A binder for this site on the DUF2958 domain-containing protein from Sphingomonas faces a mixed surface, where nonpolar side chains lie among glutamates and stretches of loop backbone. It has to cover the former without depriving the polar groups of hydrogen-bond partners.

Target sequence: MEIWFTQAERMRLLEAGAKALDDESIIPIARLFQPDGPGVWLVGELDPGNTGIAYGLADIGVGVPELGSFDLAELAMLRGALNLSVERDLAFVPRATLAELGRWATAAGRIVR

Starting minibinder, 93 residues: DDVDEVAARAIERGLRRIREEEPAMSEEELNRLRSEGREVVLEARRRREEEEEEEGGDRRRRRRRRVSSSVIAALRFFDAVRRAILRARRRQQ

All structures and effects on binding described here are computed predictions, not measurements. Initially, the binder's helix 1 rests on target P38, V62 and V64, an arginine-rich loop follows the target strand around S69, and helix 3 reaches from target I60 to A81. Each design is compared with the best so far, called the parent sequence.

The first design combines R59P, R63F and I72L. Neither loop arginine has a steady partner, whereas I72 in helix 3 lies against target E74 and L78. Compared with the parent sequence, these changes produce looser predicted binding. No reliable placement of the binder emerges, so the loss cannot be traced to a particular contact.

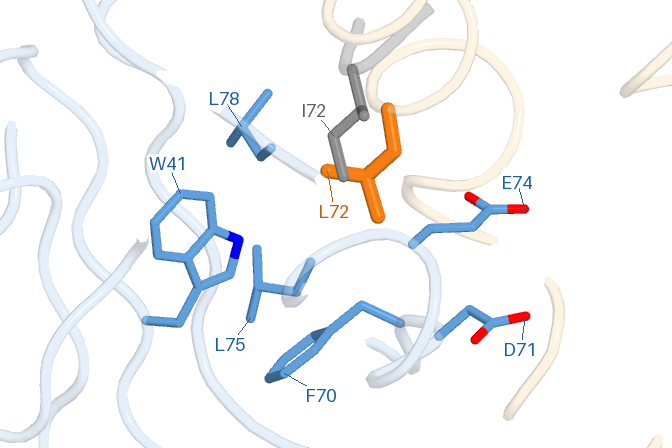
I72L near target E74 and L78, with the old side chain gray, the new one orange and target residues blue. These views use one predicted model apiece and draw its polar contacts as dashes; the text follows the consensus of the predictions, so the two can differ.

V6S in helix 1, S68H in the loop and V71L in helix 3 replace residues that touch target V64, W41 and I60, respectively. On this prediction, they would make binding stronger, and all are retained. S6 and L71 keep the same partners, while H68 trades a hydrogen bond to target W41 for one to the V64 backbone and packs against target A58, I60 and V64. The ring's combination of bulk and polarity may help, although its effect is not isolated.

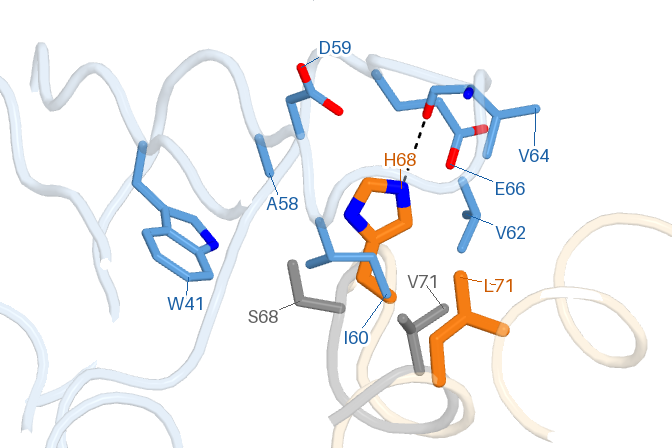
S68H and V71L among target W41, A58, I60 and V64.

Next come R13H, R66N and R83T. R13 in helix 1 touches target P38 and hydrogen-bonds to the I60 backbone, loop residue R66 rests on target I53, and R83 in helix 3 grazes target R79 and N83. The computed verdict is strongly destabilizing for binding. The binder has no dependable position, perhaps because shorter side chains cannot reach these partners.

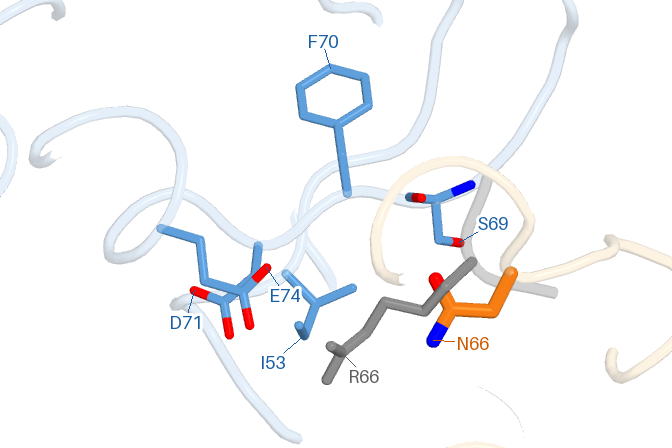
R66N beside target I53, S69 and F70.

E22D, in a loop, and L86I, in helix 3, alter residues without persistent target contacts. When they are introduced, the modelled complex is tighter, and this design becomes the parent sequence. Neither new residue steadily engages the target, but binder R66 now meets target F70 and binder R83 hydrogen-bonds to target N83. The benefit may be indirect.

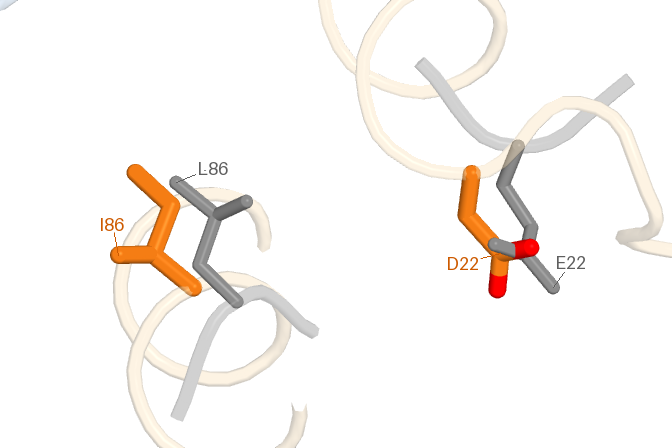
E22D and L86I, with no target residue close enough to draw.

R66N alone replaces the loop arginine now lying against target F70. Predicted binding worsens greatly. Asparagine only brushes target S69 and D71, while binder R63 loses a salt bridge to target D23 and binder R82 a hydrogen bond to the target G80 backbone. The effect thus appears to spread beyond the changed residue.

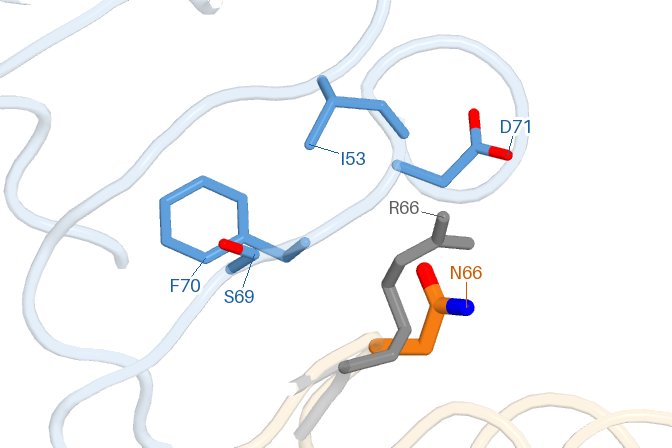
R66N near target S69, F70 and D71.

S6N enlarges a helix 1 serine that touches target V62 and V64. Relative to the parent sequence, it produces looser predicted binding. Asparagine keeps only the V64 contact, and binder R63 loses its salt bridge to target D23. A larger polar group probably suits these valines less well.

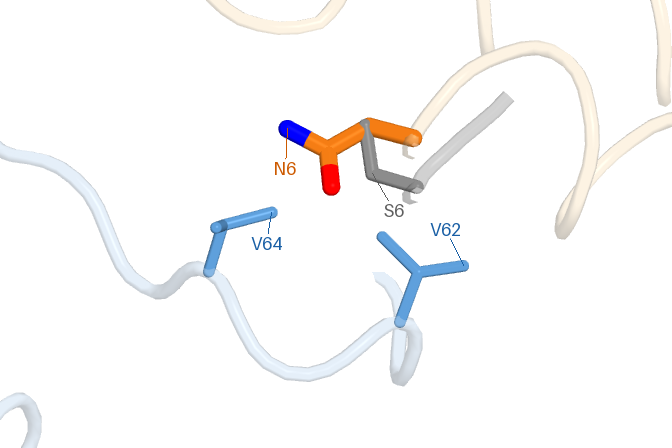
S6N beside target V62 and V64.

D79N removes the charge from a helix 3 aspartate lying against target R79. The calculation indicates that this would make binding stronger, and the change is carried forward. Asparagine hydrogen-bonds to the backbone of target R79 and touches G80, while binder L75 and R76 settle against target L78. A likely reason is that an amide can donate a hydrogen bond to a backbone carbonyl, which a carboxylate cannot. A nearby arginine therefore need not call for an acid.

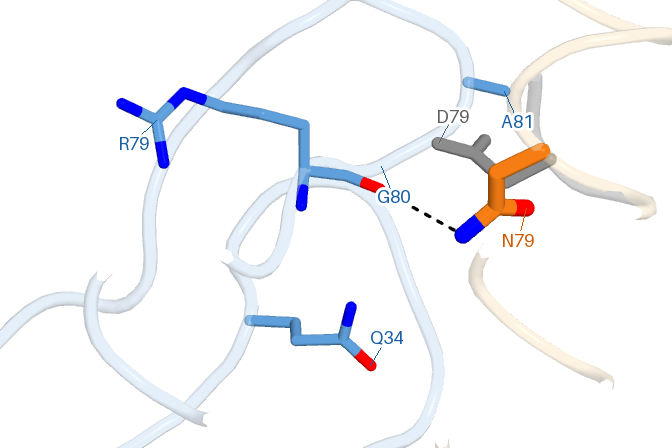
D79N near target R79 and G80, with the old binder laid onto the new pose.

I72L and R82K both fall in helix 3, where I72 grazes target E74, L75 and L78, and R82 rests on target A81. The pair is predicted to be strongly destabilizing for binding. Although both changes are chemically conservative, no trustworthy arrangement results, and their effects cannot be separated.

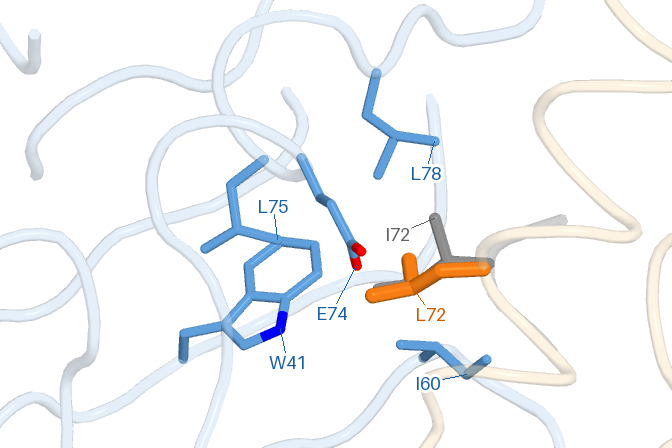
I72L among target I60, E74, L75 and L78.

R66M and L71M replace the loop arginine touching target I53 and S69 and the helix 3 leucine touching target I60. With both introduced, the modelled complex is much weaker. The methionines keep those partners, and M66 adds target F70 and D71, though binder S6 leaves target V64. The contacts do not readily explain so large a loss.

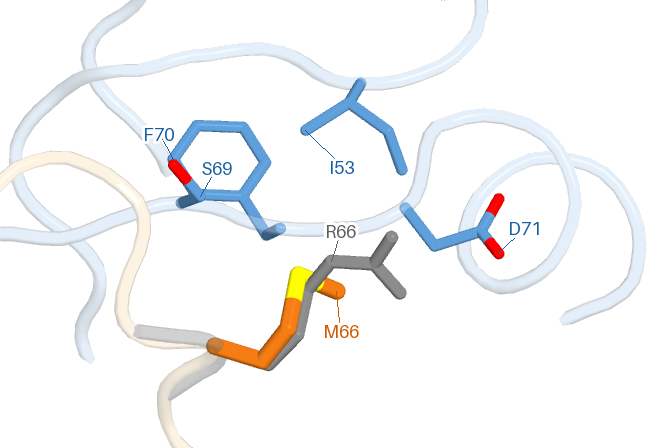
R66M beside target I53, S69, F70 and D71.

Another design joins V67L, H68Y and R83Y. In the loop, V67 touches target E66 and G68 and pairs its backbone with target S69, while H68 meets target A58 and the V64 backbone. R83 hydrogen-bonds to the backbone of target R79 and G80. Expected binding worsens sharply. The binder cannot be placed with confidence, possibly because the larger side chains crowd these close approaches.

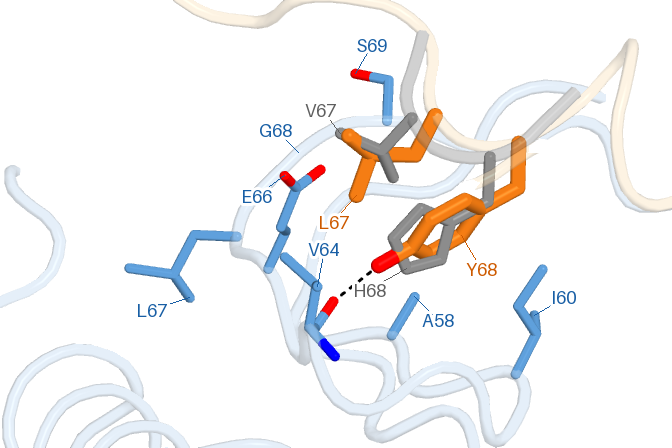
V67L and H68Y near target A58, V64, E66 and S69.

R66G, V67I and L71A span the junction of loop and helix 3, where R66 touches target I53 and S69, V67 follows the target strand and L71 meets target I60. Against the parent sequence, they produce tighter predicted binding and are kept. The new residues make only glancing contacts, but binder H68 now hydrogen-bonds to target E66, and binder S69 to target E74. Less bulk and a more flexible backbone may let these neighbours settle.

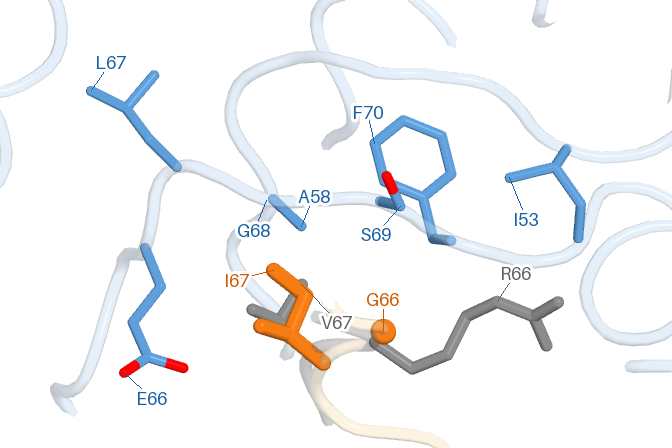
R66G and V67I beside target I53, E66, S69 and F70.

S69D, L75F and R82H all alter helix 3. Binder S69 hydrogen-bonds to target E74, binder L75 lies against target I60 and L78, and R82 meets target A81. On this prediction, the changes would make binding far weaker. No reliable complex is obtained; repulsion between the new aspartate and target E74 is plausible, as is a poor fit of either ring.

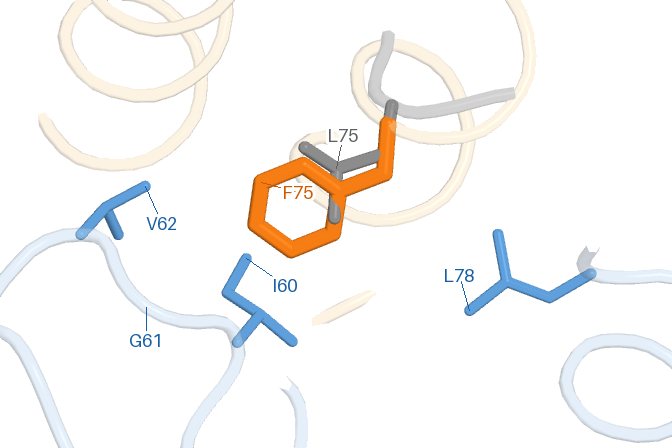
L75F near target I60 and L78, with the variant laid onto the earlier design's pose.

S69K and R76E replace the same serine, bonded to target E74, and a helix 3 arginine resting on target L78. The computed verdict is destabilizing for binding. Lysine forms a salt bridge with target E74, glutamate still touches target L78, and binder R63 replaces R64 against target Y55. The new ion pair may not repay the cost of stripping water from its charges, or R76E may be responsible.

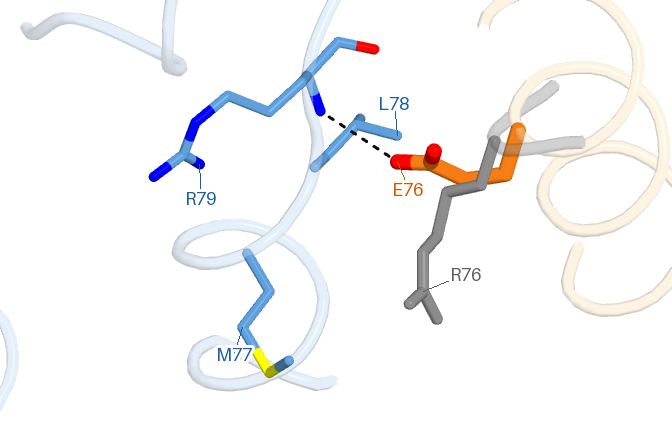
R76E beside target M77, L78 and R79.

M25V in a loop and E52D in helix 2 accompany R82K. Of the original residues, only R82 has a steady partner, target A81. When these changes are introduced, the predicted complex is much weaker. V25 and D52 remain unengaged, lysine scarcely reaches target A81, and the binder shifts, losing the hydrogen bond between its H68 and target E66. Arginine may help hold helix 3 in place.

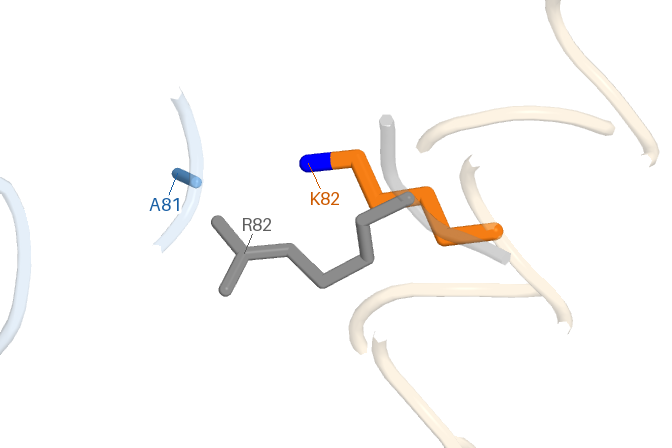
R82K beside target A81.

A24S, at a loop position without lasting target contact, is then paired with R82K, again replacing the arginine on target A81. Modelled binding worsens markedly. Serine finds no partner, lysine only skims A81, and the binder shifts again, its R83 losing the hydrogen bond to the target R79 backbone. Recurrence with different companions points toward R82K, without isolating it.

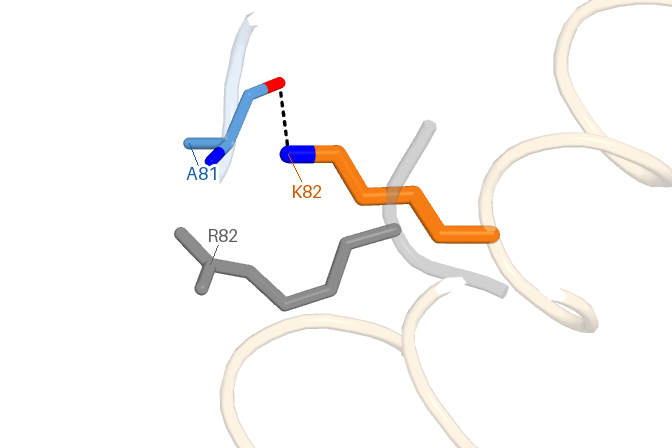
R82K and the neighbouring target A81.

E52D, I72L and R82K are next combined. E52 has no steady partner, I72 lightly touches target I60, E74, L75 and L78, and R82 rests on target A81. Compared with the parent sequence, this design produces far looser predicted binding. Leucine packs against target I60 and L78, but lysine hardly meets A81, and the contacts of binder R64, H68 and N79 with target Y55, E66 and G80 suffer. Closer local packing apparently cannot offset these losses.

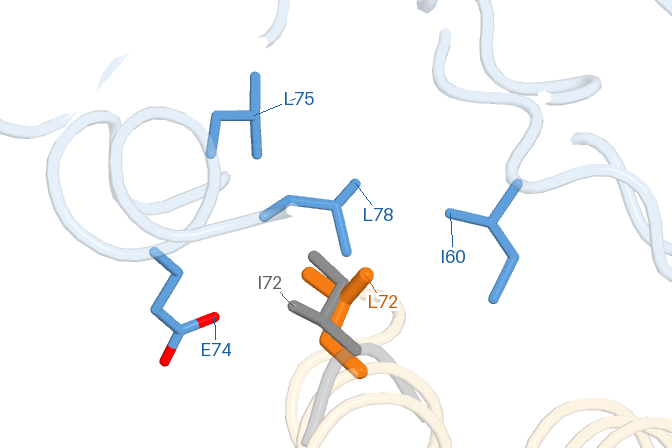
I72L near target I60 and L78.

A88R places a long, charged side chain at a helix 3 position without stable target contact. According to the prediction, it would make binding much weaker. Arginine gains no partner, and binder I86 loses contact with target L82. The end of the helix may be disturbed, though the contacts explain little.

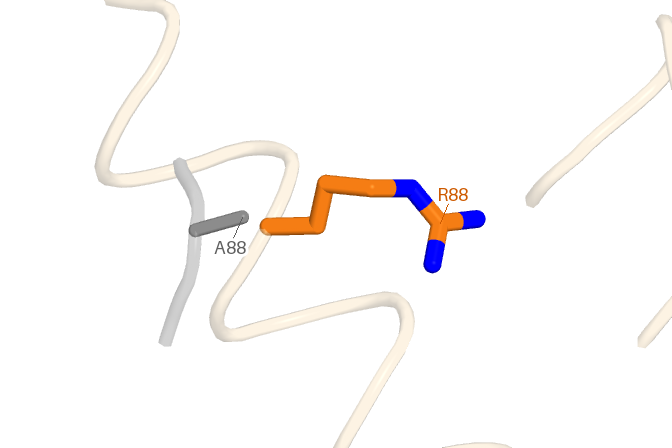
A88R, with no target residue close enough to draw.

R63F and R76F replace a loop arginine lacking a steady partner and the helix 3 arginine on target L78. The pair is computed to be strongly destabilizing for binding. F63 lies against target E45, L46, D47 and Y55, and F76 keeps target L78, but binder R64 leaves target Y55 and binder I86 leaves target L82. A ring among acidic residues may be a poor exchange for these contacts.

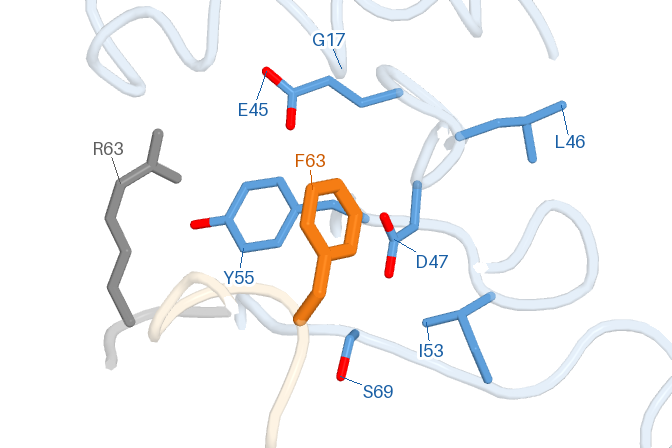
R63F near target E45, D47 and Y55, with the old binder laid onto the new pose.

The best design overall is the one that introduces R66G, V67I and L71A. Relative to the start it carries V6S, E22D, R66G, V67I, S68H, V71A, D79N and L86I, and it is predicted to bind far better, with a confidently modelled interface.

Final sequence: DDVDESAARAIERGLRRIREEDPAMSEEELNRLRSEGREVVLEARRRREEEEEEEGGDRRRRRRRGIHSSAIAALRFFNAVRRAIIRARRRQQ

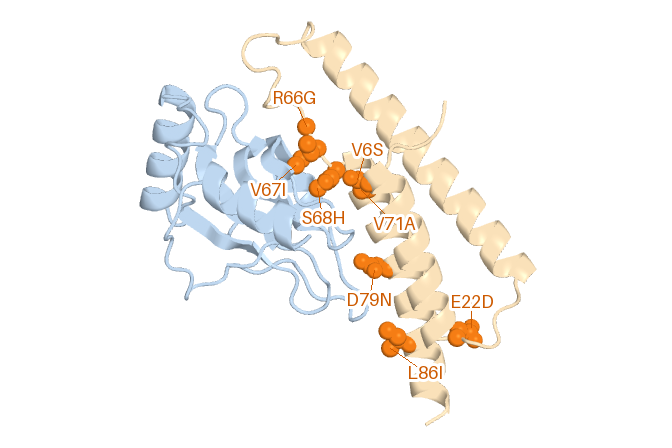
The final complex, with the target pale blue, the binder pale orange and side chains that differ from the start as orange spheres.

The predictions favor a binder whose helix 3 combines nonpolar packing with hydrogen bonds to the target backbone. Binder L75 covers target I60 and L78, R76 also rests on target L78, and R82 and I86 meet target A81, with I86 extending to target L82. The hydrogen-bond donors N79 and R83 engage the target backbone around R79 and G80, and the preference for an amide over an acid at binder position 79 is the one gain traced to a single change. Binder H68 and S69 offer polar partners to target E66 and E74, in a segment favored with small residues at 66 and 71 and isoleucine at 67. Elsewhere, binder arginines 9 and 13 cover target P38, V62 and V64, while arginines 61 and 64 reach target A20, L21 and Y55.

The predictions argue against asparagine at binder positions 6 and 66 and arginine at 88, each tested alone. Lysine at 82, leucine at 72, a charge at 69 and added phenylalanine or tyrosine also fare poorly, but are tested only in combinations. Additional contacts at one position are no assurance of better predicted binding, particularly when contacts elsewhere are lost.